Designing a minibinder against a putative membrane protein from Pseudomonas

The target is a putative membrane protein from Pseudomonas, with this sequence: MMKMPTKTLLAGSLSLLLGAMATTTYAADLSPAEFVNQASALGMAEIETAKMAKEKGSSPDVNTFAQKMIDDHTASNKQLSEIAKQKKLEVSTEADLMDKAKAMILKVRQGESFDVAYANNQVESHEKTIELYRQEAESGQDSELKSFAKSTLPTLEHHLKMAKALLEQQEKQ

The starting minibinder has this sequence: DVRRLLEEIAADPEPSADDFADFLADLLERILAGGPSPEERAEYRRWLAEGERLFRPRADRYPPEDVADVREMIAIARELLA

Here is the predicted structure of the unmutated complex.
């Protein structure tokens, strides 16, 4: 007597496959090219803005902070550029249009107004940069770029903490 | 606030390069504050065009560095509003 009322194996297998497909990320992952381009552009904006702050800053604390931004972001951009070269990915050599706009807004400030504006700019720019680096560290497609993002995040988080302290300090004036 | 700065420039017989830079900085801040509506973009384009119209005949009166800064701000604003 032939017994074929149901193919229980097919029903179970189909449920598992659909479940696995349904658990794929719904957040867009950064491509290696997108991360390299955006991260290098953010680093260039940081270096350019910090050079301006060395020229225009009236507070010694702004000058000291700006020098650290130049040093650390020059080093991280160089490291990123070396990884990008190995992968035949192009770095940006300049800030993006929105960060160029922010730099020009900052450039017209003077004296203590500049110092406060720079400190606020540094809080906002590092929040943006940390968001990009966290996205790469969590969801990046290339293991070496993910590792670079993970290893750089502590430095960026320290920079944000310094920028917040700088902003509080400059606002007291 | 952007409209008021522009009106002050238009009423001033001798506006400074700094007056134009302040207007353009405030305009750029408005553009960057979030995706402006089509009506807001059209208004910002009109303000930019009027600012440029007022600046152009005065440009050779100012220090070259100030002129370069104002022109760069205009170019950035135009590109953001394109």
């Amino acid at each position: 007597m032939m017994k074929m009322p149901t193919k229980t194996l097919l029903a179970g297998s189909l449920s598992l496959l659909l479940g696995a497909m349904a658990t794929t990320t719904y957040a867009a992952d950064l491509s290696p090219a997108e991360f390299v381009n955006q991260a290098s552009a953010l680093g260039m904006a940081e270096i350019e803005t910090a050079k301006m702050a060395k020229e225009k800053g009236s507070s010694p604390d702004v000058n000291t902070f700006a020098q650290k931004m130049i040093d650390d972001h020059t080093a991280s951009n160089k490291q990123l550029s070396e990884i990008a070269k190995q992968k035949k990915l192009e770095v940006s050599t300049e800030a993006d249009l929105m960060d160029k706009a922010k730099a020009m807004i900052l450039k017209v400030r003077q004296g203590e107004s500049f110092d406060v504006a720079y400190a606020n700019n540094q809080v906002e720019s590092h929040e943006k940069t940390i968001e990009l680096y966290r996205q790469e560290a969590e969801s990046g497609q290339d293991s070496e770029l993910k590792s670079f993002a993970k290893s750089t995040l502590p430095t960026l988080e320290h920079h944000l903490k310094m920028a917040k302290a700088l902003l509080e300090q400059q606002e007291k004036q | 606030d952007v409209r008021r700065l522009l009106e002050e420039i238009a009423a001033d017989p001798e506006p400074s390069a700094d007056d134009f830079a302040d207007f353009l900085a405030d305009l750029l801040e408005r553009i960057l504050a979030g995706g402006p509506s089509p009506e807001e973009r059209a208004e910002y384009r009109r303000w930019l065009a009027e600012g440029e119209r007022l600046f152009r005949p005065r440009a050779d009166r100012y220090p070259p560095e100030d002129v370069a800064d104002v022109r760069e701000m205009i170019a950035i604003a135009r590109e953001l509003l394109a």

All structures here are generated by a model, and every effect on binding is predicted from those structures rather than measured.

1. What happens when I76A shortens a side chain in the binder's fourth helix? The mutation is predicted to be advantageous. I76 lies against target L97, K100 and A101, whereas A76 meets target M104. Elsewhere, binder A25 gains contact with target V108, and binder D69 stops packing against target M104 and K107. The smaller side chain may let the binder settle more comfortably against the target helix. I76A is carried forward in the running best.

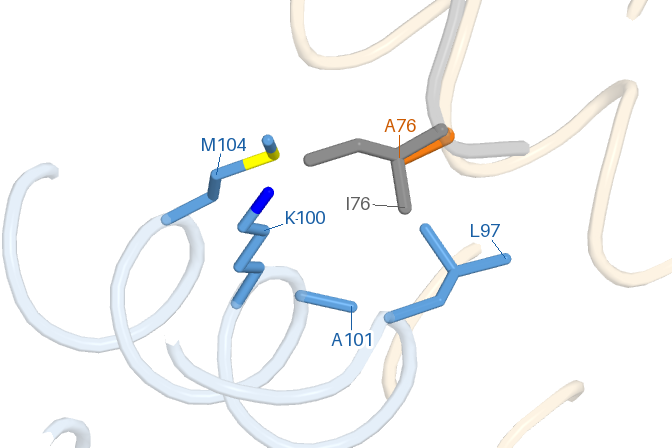
I76A beside target L97, K100, A101 and M104, with the old side chain in gray, the new one in orange and target residues in blue. The close-ups each come from a single predicted structure, whose polar contacts are dashed; a bond that most other predictions lack is treated as absent in the text.

2. How does D22E, which lengthens an acidic side chain in the binder's second helix, compare with the running best? It ranks lower. Aspartate and glutamate both only graze target V108, and the charge is unchanged, so the contacts do not explain the decline. The binder keeps D22.

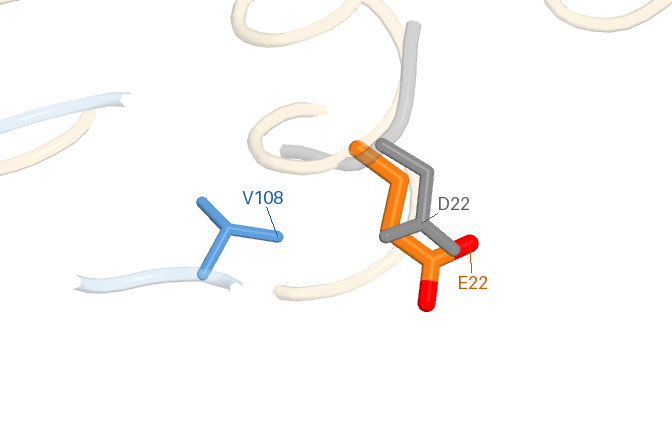
D22E shown with target V108.

3. What does A25F do by placing an aromatic ring one turn farther along that helix? It is strongly disfavored by the calculation. Binder A25 rests against target V108, but with phenylalanine the model finds no reliable placement for the binder. A spot that suits a methyl group probably lacks room for a ring, even beside a nonpolar partner. A25 stays.

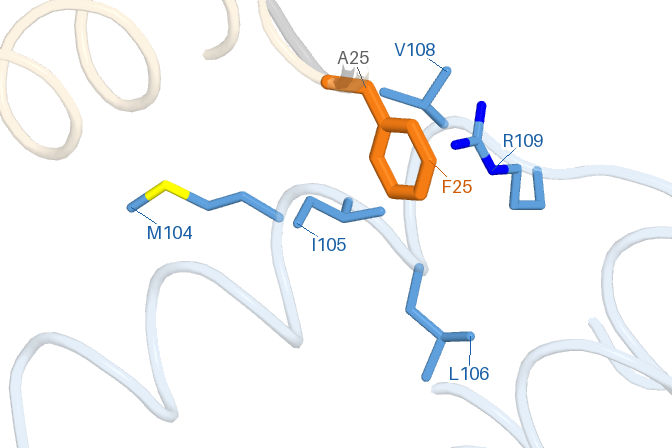
A25F, with the variant laid onto the earlier design's pose, near target M104, I105, L106, V108 and R109.

4. How does the design respond to L28W, a larger hydrophobic residue in the second helix? It ranks far worse. Binder L28 makes a nonpolar contact with target I105, while the tryptophan variant cannot be positioned with confidence. Crowding by the broad, rigid ring is a reasonable inference, though there are no dependable new contacts to confirm it. The mutation is dropped.

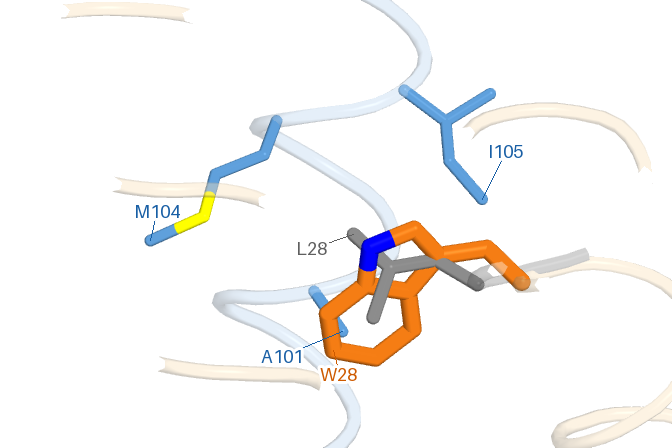
L28W alongside target A101, M104 and I105.

5. What about L28I, which keeps leucine's size and moves its branch point? This variant underperforms in silico by a wide margin. Binder I28 still touches target I105, but binder L32 loses its contact with target A101. Isoleucine branches right next to the backbone, which may disturb how the neighboring side chains fit and is generally less suited to a helix. The running best retains L28.

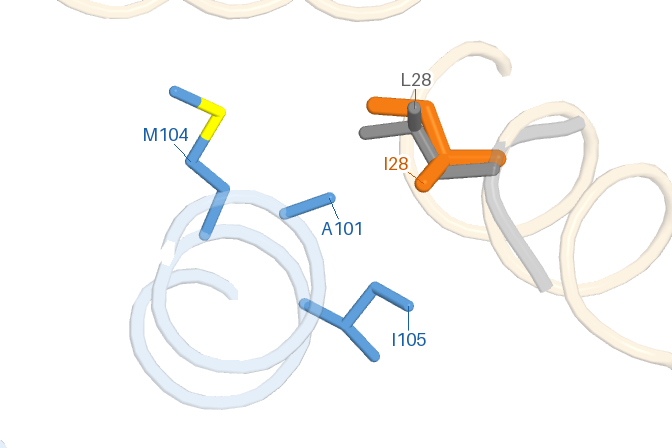
L28I in close-up with target A101, M104 and I105.

6. What follows when A76P puts a different compact residue in the fourth helix? The mutation is predicted to be severely damaging. Binder A76 contacts target M104, whereas P76 contacts target L97. Proline lacks the backbone hydrogen needed for helical hydrogen bonding, so it may distort the helix that presents this part of the interface. Alanine remains.

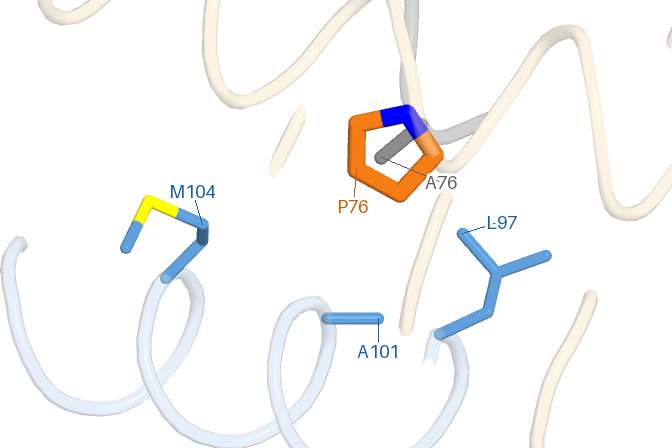
A76P next to target L97, A101 and M104.

7. How does L32D fare, bringing a negative charge to the second helix? It ranks far lower. In the running best, binder L32 nestles against target M98, A101 and K102. D32 still touches M98 and forms a salt bridge with K102, but no longer packs against A101. Binder A25 also loses target V108, while binder L28, D69 and E72 gain contacts with target A101, K107 and M104, respectively. These gains apparently cannot repay the cost of putting a charge where leucine covers a largely nonpolar surface. L32 is kept.

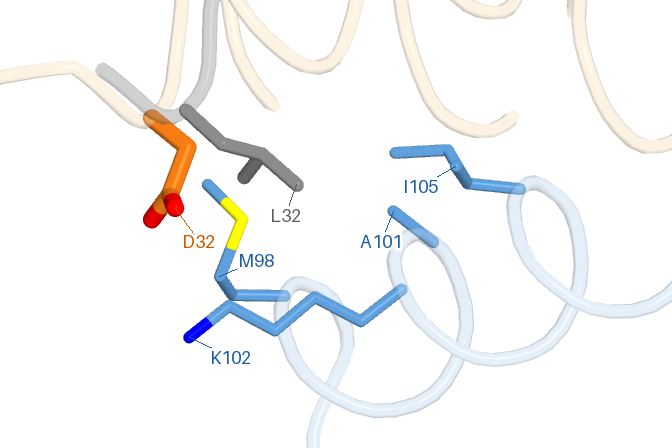
L32D among target M98, A101, K102 and I105.

8. What if the same position becomes polar but uncharged, with L32N? The calculation heavily disfavors it. Leucine's contacts with target M98, A101 and K102 give way to a complex with no trustworthy arrangement. Read with the previous round, this suggests that charge alone is not the problem: aspartate and asparagine both lack leucine's hydrophobic surface. The running best is unchanged.

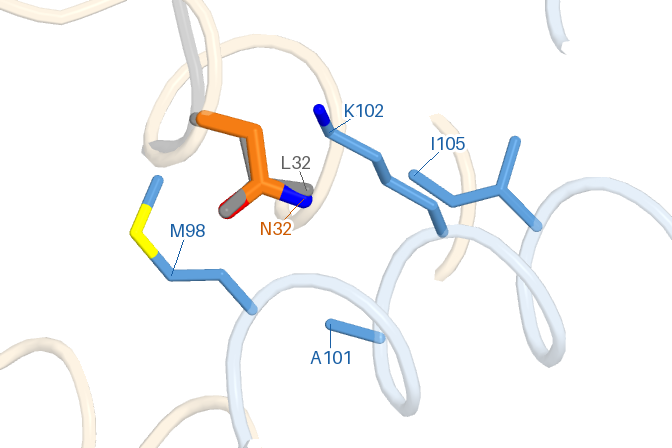
L32N, with the variant superimposed on the earlier design's pose, beside target M98, A101, K102 and I105.

9. Where does L28V, a smaller nonpolar residue in the second helix, place the design? Far lower in the ranking. Binder L28 reaches target I105, but the model cannot settle on a pose with valine. Larger, equal-sized and smaller replacements have now all done badly, which suggests that this position depends on leucine's particular shape. Valine is not adopted.

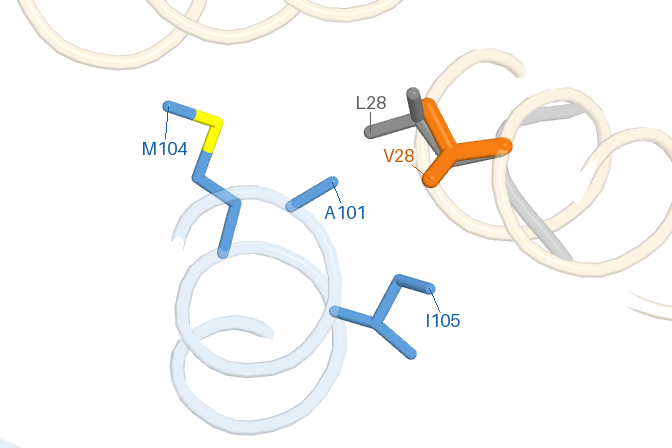
L28V, with the variant overlaid on the earlier design's pose, near target A101, M104 and I105.

10. What is the effect of A82R, in the loop at the binder's C-terminus? It outperforms the running best in silico. Neither alanine nor arginine makes a lasting contact with the target, so the contacts leave the gain unexplained. A positive charge near the C-terminal end of a helix can stabilize it, but that is only a possibility here. A82R joins I76A in the new running best.

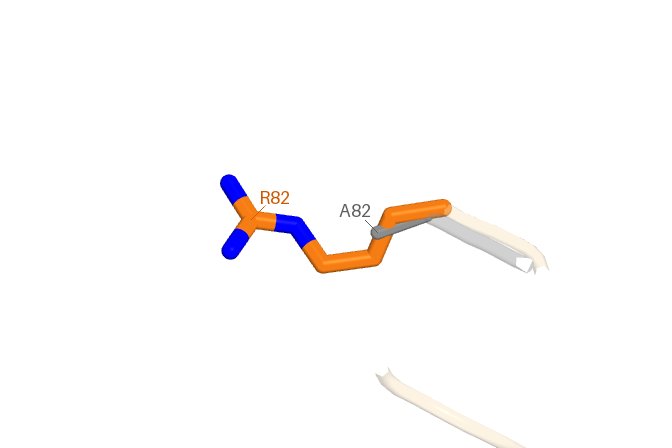
A82R, with no target residue close enough to be drawn.

11. Does it matter if E79Q removes a charge from the fourth helix? The mutation is predicted to be tolerated, ranking about level with the running best. Binder E79 and Q79 both lean on target L97. Their similar length and shared methylene groups probably serve this nonpolar partner equally well. With no clear gain, E79 stays.

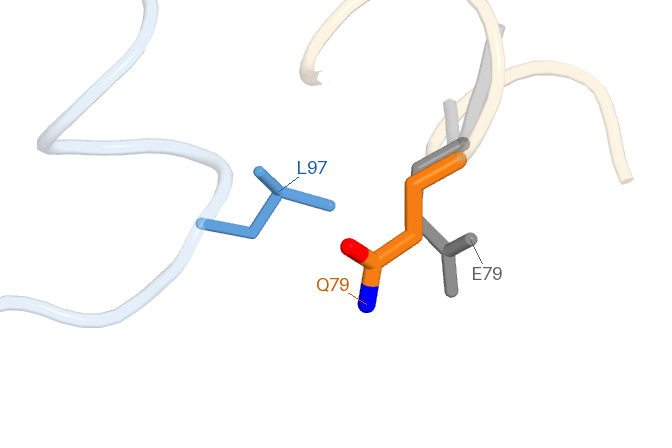
E79Q shown with target L97.

12. How does the same exchange play out earlier in that helix, as E72Q? The ranking is essentially unchanged. Either binder side chain only brushes target M104, which suggests a peripheral position where charge matters little. The running best keeps E72.

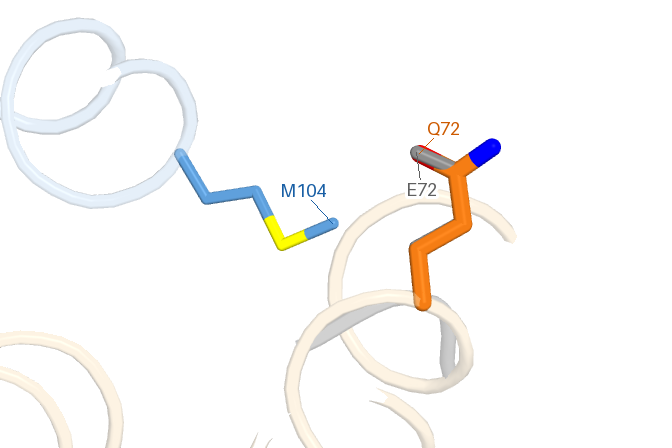
E72Q beside target M104.

13. What does L28I do now that the binder carries A82R? It again ranks far worse. Where binder L28 contacts target I105, I28 touches both A101 and I105, but the pose shifts and the salt bridge between binder E29 and target R109 is lost. As in round 5, the altered branching seems to unsettle the surrounding fit, and an added local contact does not make up for it. L28 is retained.

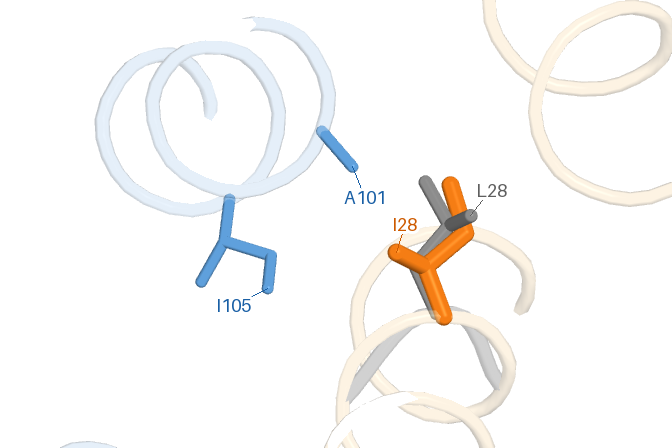
L28I near target A101 and I105, with the old binder laid onto the new pose.

14. What comes of A76K, which gives the fourth helix a long, positively charged side chain? It is predicted to be highly damaging. Binder A76 sits against target M104, whereas the lysine variant has no convincing modelled placement. Excess bulk would fit the lesson of round 1, and repulsion from nearby target K100 might add to it. The mutation is discarded.

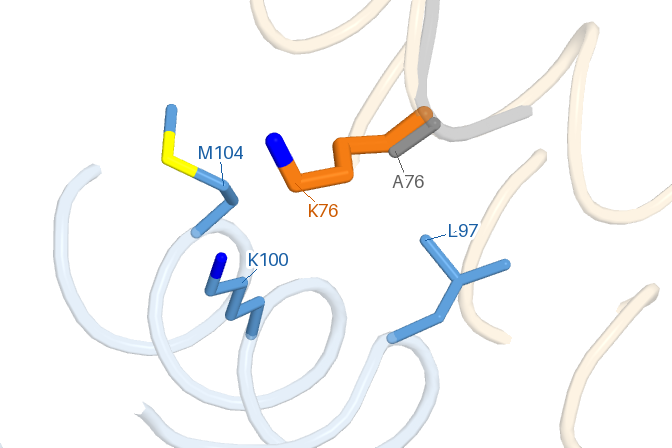
A76K alongside target L97, K100 and M104.

15. How does A76I, restoring the original residue, perform in the presence of A82R? It underperforms in silico. Binder I76 trades alanine's contact with target M104 for L97, K100 and A101. Binder A21, L28 and D69 gain contacts with target V108, A101 and M104, respectively, while binder A25 loses V108. This largely reverses round 1 and suggests that how the helices sit together matters more than how many residues touch. A76 stays.

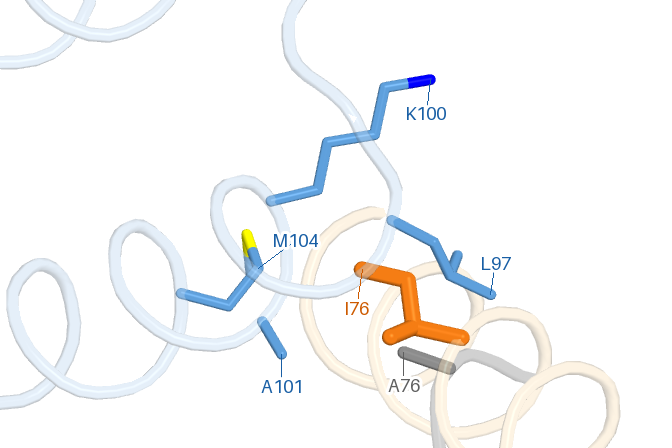
A76I in close-up with target L97, K100, A101 and M104.

16. What happens when E29D shortens an acidic side chain in the second helix? The calculation neither favors nor disfavors it appreciably. Binder E29 lies against target I105 and forms a salt bridge with target R109, while D29 keeps only the I105 contact. That salt bridge therefore appears dispensable, and its loss alone is unlikely to explain round 13. The running best keeps E29.

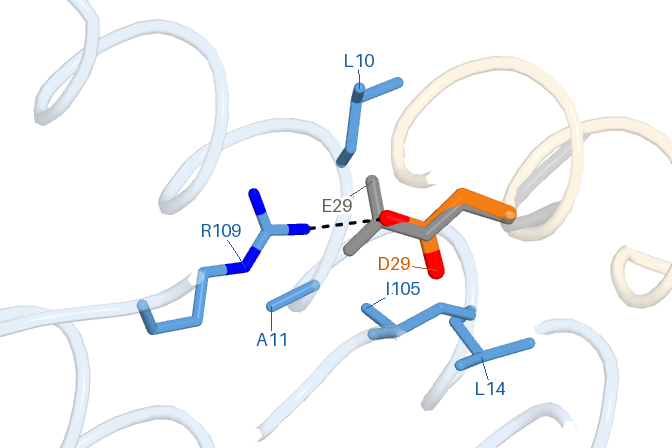
E29D with target I105 and R109 as well as L10, A11 and L14, with the old binder laid onto the new pose.

The overall best design carries I76A and A82R, ranks far better than the start and has a confidently predicted interface. Its sequence is: DVRRLLEEIAADPEPSADDFADFLADLLERILAGGPSPEERAEYRRWLAEGERLFRPRADRYPPEDVADVREMIAAARELLR

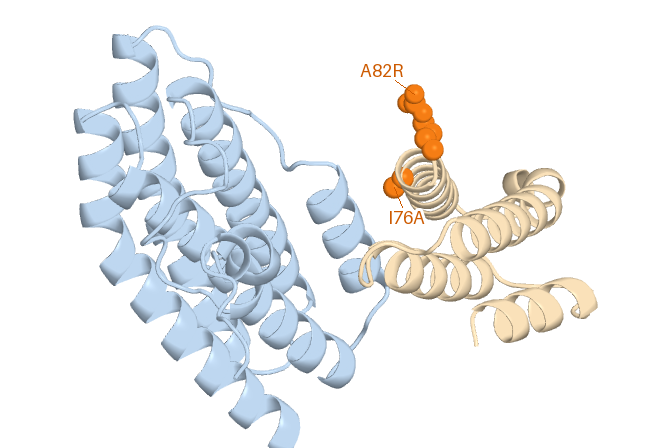
The whole final complex, with the target in pale blue, the binder in pale orange and the side chains changed by I76A and A82R as orange spheres.

The predictions favor a binder whose second and fourth helices fit closely against the mostly nonpolar face of the target helix running from L97 to V108. On the binder's second helix, that means a small A25 against target V108, L28 against target I105 and a hydrophobic L32 against target A101. On the fourth, it means a small, helix-friendly A76 against target M104. Binder M73 covers target M104 and V108, and binder L80 meets target L97, although neither position was varied.

Charged residues flank this core: binder D26 and E29 pair with target R109, and binder D69 with target K107. The calculation allows some freedom at the edges, accepting aspartate at binder position 29 and glutamine at 72 or 79. It also prefers D22 to glutamate and R82 to alanine in the binder, for reasons the contacts do not reveal.

The binder changes that the predictions most strongly disfavor are large rings at 25 or 28, branching next to the backbone at 28, short polar residues at 32, and proline or lysine at 76, where even isoleucine ranks below alanine. Against this target, they favor nonpolar side chains of well-matched size and shape over added bulk or charge in the core.